Mutating a nanobody against an AtuA-like ferredoxin-fold protein

The target was an AtuA-like ferredoxin-fold domain-containing protein from Bacillota.

Target sequence: MARVALRGYCQVRSGDKGDTLDLTVFAPNDGFYRALEEQLTPAAVLEHFRGLARGPAEVYPLPRVRGIKIVLRNALGGGGPASLRLDAQGKSLAAAMLRMTVEVPDEVLAATPFMRPPRAVLQAPGE

Starting nanobody, numbered sequentially along the chain: QVQLQESGGGLVQAGGSLRLSCAASGTISRNNLMGWYRQAPGKERELVASIVTNHITRYADSVKGRFTISRDNAKNTVYLQMNSLKPEDTAVYYCAVIEYPRYSAADYKEYWGQGTQVTVSS

The predicted pose of the binder on its target:
Amino acid sequence: MARVALRGYCQVRSGDKGDTLDLTVFAPNDGFYRALEEQLTPAAVLEHFRGLARGPAEVYPLPRVRGIKIVLRNALGGGGPASLRLDAQGKSLAAAMLRMTVEVPDEVLAATPFMRPPRAVLQAPGE
Amino acid sequence: QVQLQESGGGLVQAGGSLRLSCAASGTISRNNLMGWYRQAPGKERELVASIVTNHITRYADSVKGRFTISRDNAKNTVYLQMNSLKPEDTAVYYCAVIEYPRYSAADYKEYWGQGTQVTVSS
């Protein structure tokens, strides 16, 4: 088992409705999905986002798409129009989601490429 | 029905260490928080440390850097490593488990241990 952040392995998409923010975490394969489903519990999400979001956390598995839907009620605060607050807070909460860590079996992690490769843009073939 | 059994309390000299353990028996959902609270004579019960899964932790400011909470999910057991103990740490230490509904962290059930005495002498 190795503990890794979701960043570089999972994709996160955000959406909104009123003062509610939805985050969906997509696993890159079945083994990683099982780690997310087991470890991204409402209690874990609640404690991870304490101080960033106000309302209770809800967590729903979406196995057909290897996704975990996270609903943060009363996530948006502060002044200004709701759409402006949601966009700024949504990006911040998605970044915070990617900082969550999970334990992944070594064999699953070995089979899961890291999605942010080094910048080798000037490396020519056969140089 | 969840029952909690603390162990590891006792008498220790200031600067010493103790390790508390709390085993939860019965069926407990994976969606839980485990923690330690303490109550000194004449004081209100206060949070010492809490843990969700095996890595999301919180500590009271008064114990941060000296105490470490950990858990073994396979054994449903939570631990508190207490280092650099001070007389002010003298209290009854209670294990607690908060069990949440499957899909939400809203409604919850609390389970408490009977407590274990920790006494830190000068």

All structures and outcomes here were computed rather than measured, and real binding may differ.

1. The N54Y, S104V and A105G changes hurt predicted binding relative to the starting nanobody, which remained the baseline. Binder N54, in CDR2, had hydrogen-bonded to target R3 and E103. In CDR3, S104 had made little contact, while A105 had paired its backbone with target A57. Tyrosine may have fitted the polar site poorly, and glycine may have loosened the loop, but the variant had no reliable pose to confirm either.

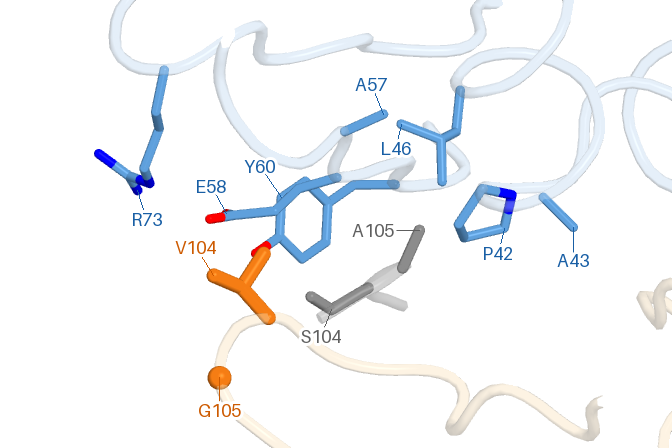
S104V and A105G overlaid on the baseline pose near target P42, L46 and A57, with old side chains gray, new ones orange and target residues blue. Each close-up shows one of several predicted models, with close polar atoms joined by dashes; a bond that most other predictions lack is treated as absent in the text.

2. L33P, Y100F and S104W seemed to diminish modelled affinity and were dropped. Binder L33, in CDR1, had rested on target E47, and Y100, in CDR3, on target A43 and L46. Proline could have distorted the backbone facing this helix, or tryptophan could have crowded the interface; the new contacts were uncertain.

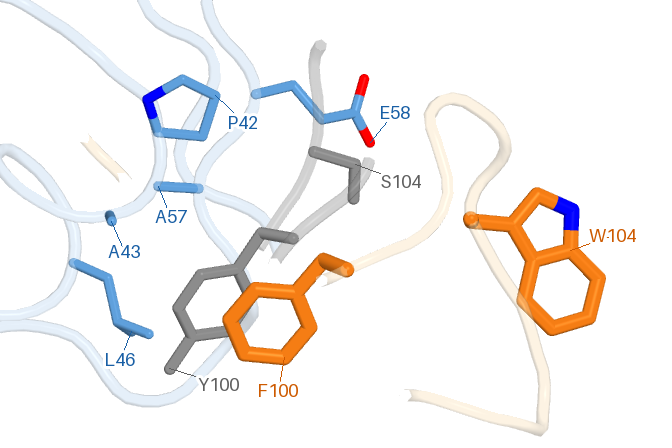
S104W and Y100F overlaid on the baseline pose near target A43, L46 and E58.

3. Following I56W, R58I and Y100G, predicted affinity decreased, and the baseline stood. In CDR2, binder I56 had lain against target A44 and E47, and binder R58 against target R50. Removing that like-charge pairing did not compensate for the set as a whole, which gave no dependable pose. Added bulk at 56 and the missing ring at 100 were both plausible costs.

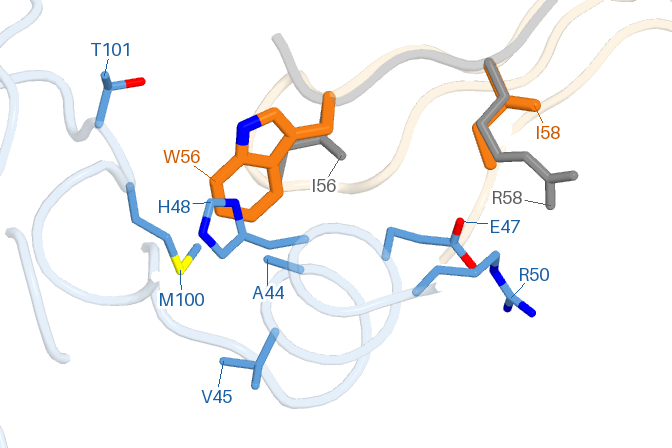
I56W and R58I overlaid on the baseline pose near target A44, E47 and R50.

4. The N54L, Y100R and S104V changes hurt computed binding and were not kept. Leucine's side chain could not reproduce the hydrogen bonds to target R3 and E103, and arginine brought a charge to a position facing nonpolar target A43 and L46. Either mismatch might explain why the binder could not be placed with confidence.

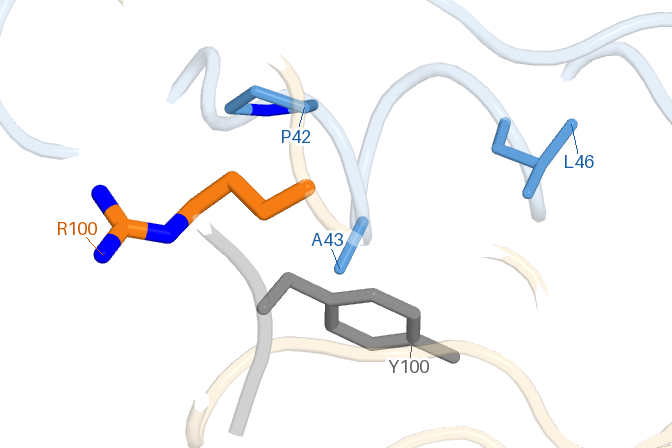
Y100R with target P42, A43 and L46.

5. N31K, N32E and Y103F appeared to lower predicted affinity, leaving the baseline unchanged. In CDR1, binder N31 had sat against target T41 and P42 and hydrogen-bonded to the backbone of A43, which binder N32 only grazed. A long lysine may have been unable to replace the short amide. Phenylalanine at 103 removed only a hydroxyl, but without a reliable pose its effect was unclear.

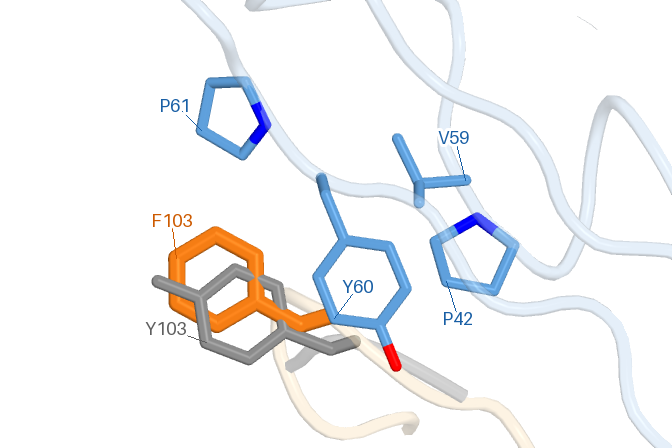
Y103F with target V59, Y60 and P61.

6. Expected affinity fell below the baseline after N31Y, P101D and S104Y, which were discarded. The binder again lost the amide that bonded to target A43. Binder P101 had scarcely touched target P42, but its ring may have helped shape CDR3. No trustworthy pose emerged to separate these possibilities.

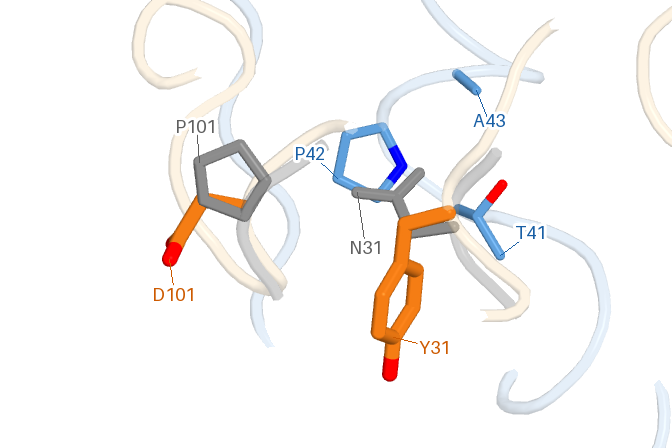
N31Y and P101D with target T41, P42 and A43.

7. The N31T, V52I and Y103L changes weakened predicted binding and were set aside. Binder V52 had nestled against target A43, A44 and E47, where an extra methyl group may not have fitted. Binder Y103 had leaned on target Y60 and P61, a surface probably better suited to a ring than to leucine. Threonine also removed the amide at 31, and the resulting pose was uncertain.

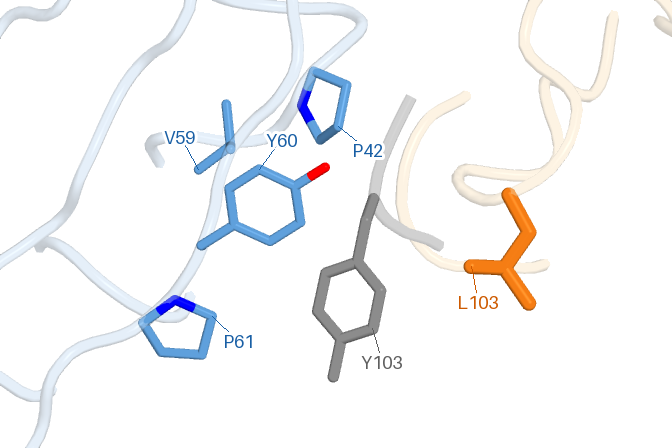
Y103L overlaid on the baseline pose near target V59, Y60 and P61.

8. L33F, Y100F and R102Q seemed to reduce computed affinity, so the baseline held. They enlarged the side chain beside target E47, removed a hydroxyl near target A43 and L46, and took away a positive charge near target P42. The variant could not be positioned reliably, and the old contacts did not identify a cause.

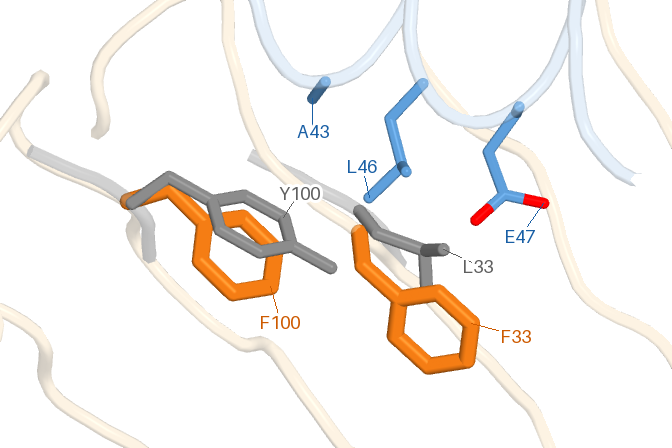
Y100F and L33F overlaid on the baseline pose near target A43, L46 and E47.

9. With V52S, T53S and S104T, modelled affinity decreased, and the design was dropped. Binder T53 and S104 had made only glancing contacts, whereas V52 had covered target A43 and A44. Serine offers those alanines less nonpolar surface, a possible cause that the uncertain pose could not confirm.

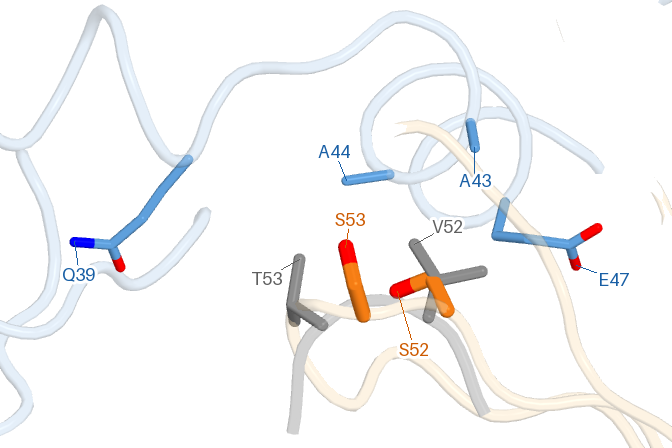
V52S and T53S with target Q39, A43, A44 and E47.

10. The T53K, S104T and A105Y changes hurt predicted binding and were not retained. The methyl group of binder A105 had tucked against target P42 and L46. No convincing pose was found, but tyrosine may have been too large to let the binder backbone reach target A57. Lysine also added length and charge near target Q39 and A44.

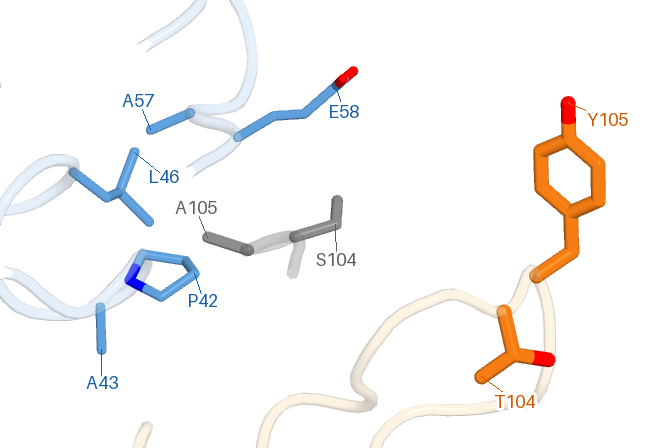
A105Y and S104T overlaid on the baseline pose near target P42, L46 and A57.

11. R30G, N32Q and L33I, all in CDR1, seemed to diminish expected affinity, and the starting sequence remained the baseline. Binder R30 had lain against target E38, an acidic neighbor suited to arginine. Glycine removed that side chain, while isoleucine changed the shape presented to target E47. Either could have contributed, though the new contacts were unresolved.

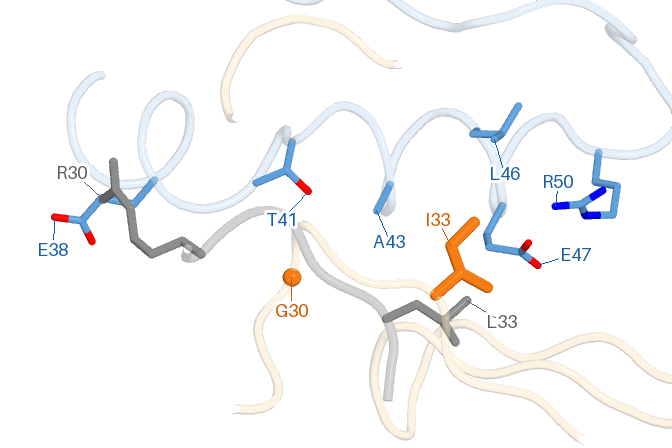
L33I and R30G with target E38 and E47.

12. Following I56L, S104T and A105S, predicted affinity increased greatly, and this design became the baseline. Binder L56 still rested on target A44 and E47, and binder T104 remained marginal. Binder S105 kept the backbone pairing with target A57 and added a side-chain hydrogen bond to that residue's backbone, in place of alanine's packing against target P42 and L46. Elsewhere, binder N31 gained a hydrogen bond to target T41, while binder L33 and Y103 eased away from target E47 and Y60, respectively. A small hydroxyl reinforcing the backbone pairing was a plausible source of the gain, although no design isolated it.

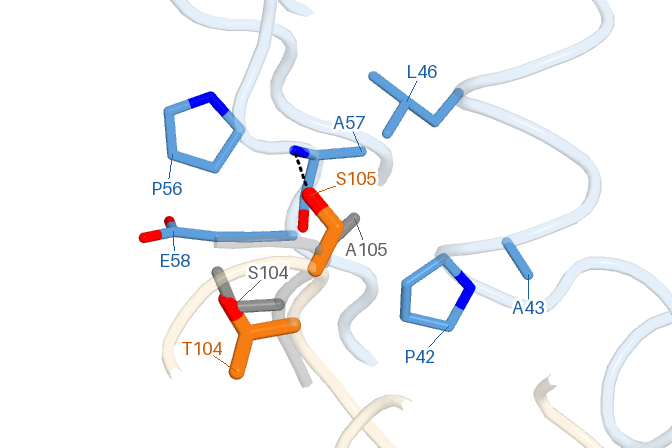
A105S and S104T with target P42, L46, A57 and E58.

13. The L33I, Y100F and S105Q changes severely hurt modelled binding relative to the new baseline and were rejected. Binder L33 had by then only brushed target E47, while binder Y100 still lay on target A43. Glutamine, though polar, may have been too long to copy serine's bond to target A57. The pose was unreliable, however, and both other mutations had also appeared in earlier unfavorable designs.

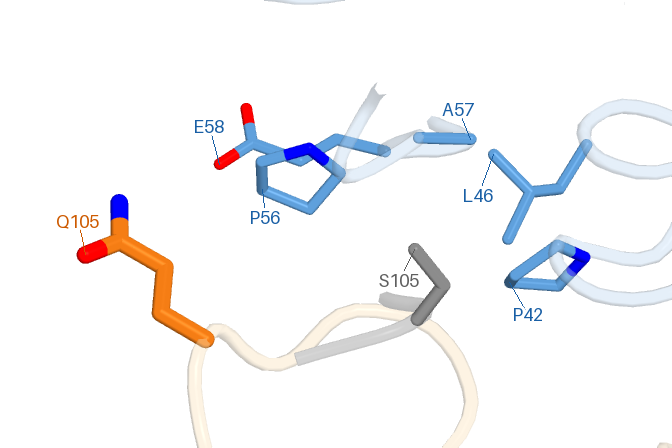
S105Q overlaid on the baseline pose near target P56, A57 and E58.

14. Y103W, A106Y and Y108P, all in CDR3, seemed to enhance predicted affinity greatly and were carried into the baseline. Binder W103 preserved the backbone hydrogen bond with target V59 and spread its packing from target P61 onto E37 and V59. Binder Y106 kept alanine's contact with target P56 and also reached target E58, both resting on it and hydrogen-bonding to it. Binder position 108 had no steady contact before or after. In CDR2, binder R58 gained a salt bridge with target E47, and binder N54 regained its original hydrogen bonds to target R3 and E103, while binder N31 lost its bond to target T41. The larger rings probably covered the target strand better, but each mutation's share was unknown.

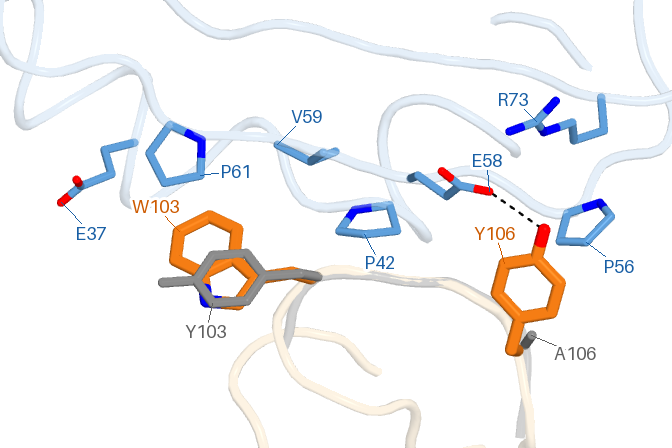
Y103W and A106Y with target E37, P56, E58, V59 and P61.

15. Computed affinity dropped sharply after R30H, V52L and Y106V, so design 14 stayed the baseline. Valine lacked the reach and hydroxyl with which tyrosine had engaged target E58. Histidine offered target E38 a shorter, mostly neutral partner, and leucine may have crowded target A43 and A44. With no dependable pose, these remained inferences.

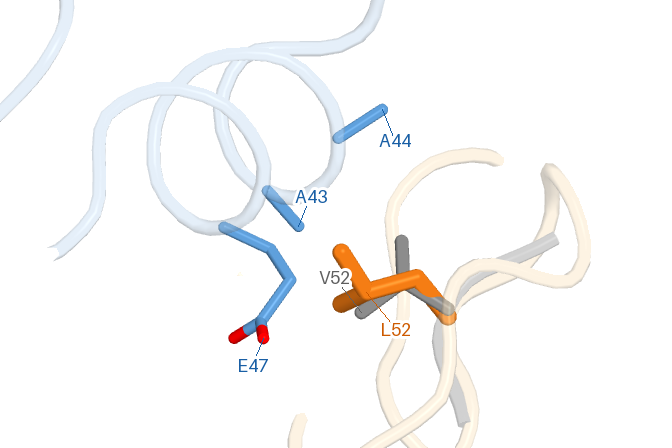
V52L overlaid on the baseline pose near target A43, A44 and E47.

16. The N32V, N54Y and S105F changes greatly hurt predicted binding and were discarded. Binder N32 had been peripheral, but N54 had bonded to target R3 and E103, and binder S105 to target A57. Large rings may have disrupted both polar sites, although the variant's placement was too uncertain to show this.

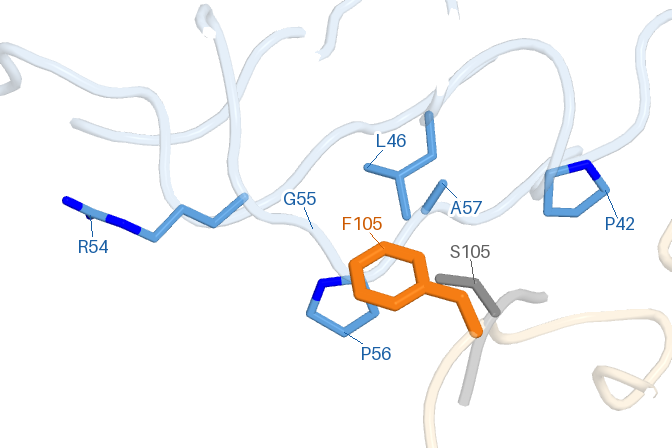
S105F overlaid on the baseline pose near target P42, L46 and A57.

Design 14 was the best overall, combining I56L, Y103W, S104T, A105S, A106Y and Y108P. It was predicted to bind far better than the starting nanobody, with a confidently modelled interface.

Final sequence: QVQLQESGGGLVQAGGSLRLSCAASGTISRNNLMGWYRQAPGKERELVASIVTNHLTRYADSVKGRFTISRDNAKNTVYLQMNSLKPEDTAVYYCAVIEYPRWTSYDPKEYWGQGTQVTVSS

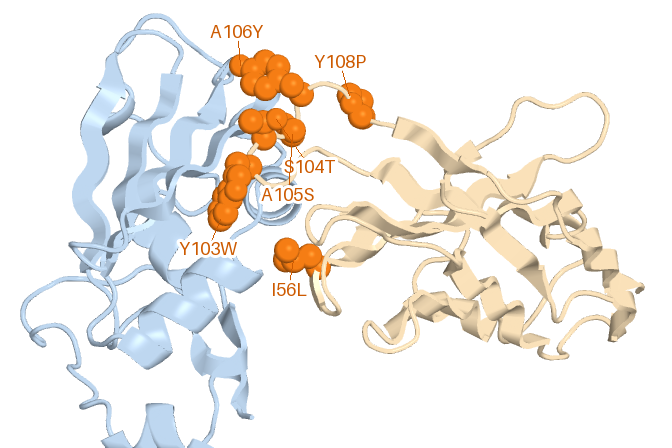
The final complex, with the target pale blue, the binder pale orange and the side chains that differ from the start as orange spheres.

The predictions favored a binder whose CDR3 paired its backbone with the target strand at A57 and V59. Along that stretch, the preferred binder side chains were a broad aromatic at 103, a small hydrogen-bonding serine at 105 and a tyrosine at 106 that reached target E58.

Against the target helix around A43 and A44, the favored binder offered a short amide at 31, compact aliphatic residues at 52 and 56, and tyrosine at 100. Around these, binder R30 and R58 met target E38 and E47, respectively, and binder R102 bonded to the backbone of target E37. Polar binder residues N54 and H55 supplied hydrogen bonds to the patch formed by target R3, T101 and E103.

The predictions disfavored designs that put glycine or a large side chain at binder position 105, or that replaced binder N31, L33, V52, N54 or Y100. Because every mutation was made alongside others, these preferences were inferred from combinations and were not established for single residues.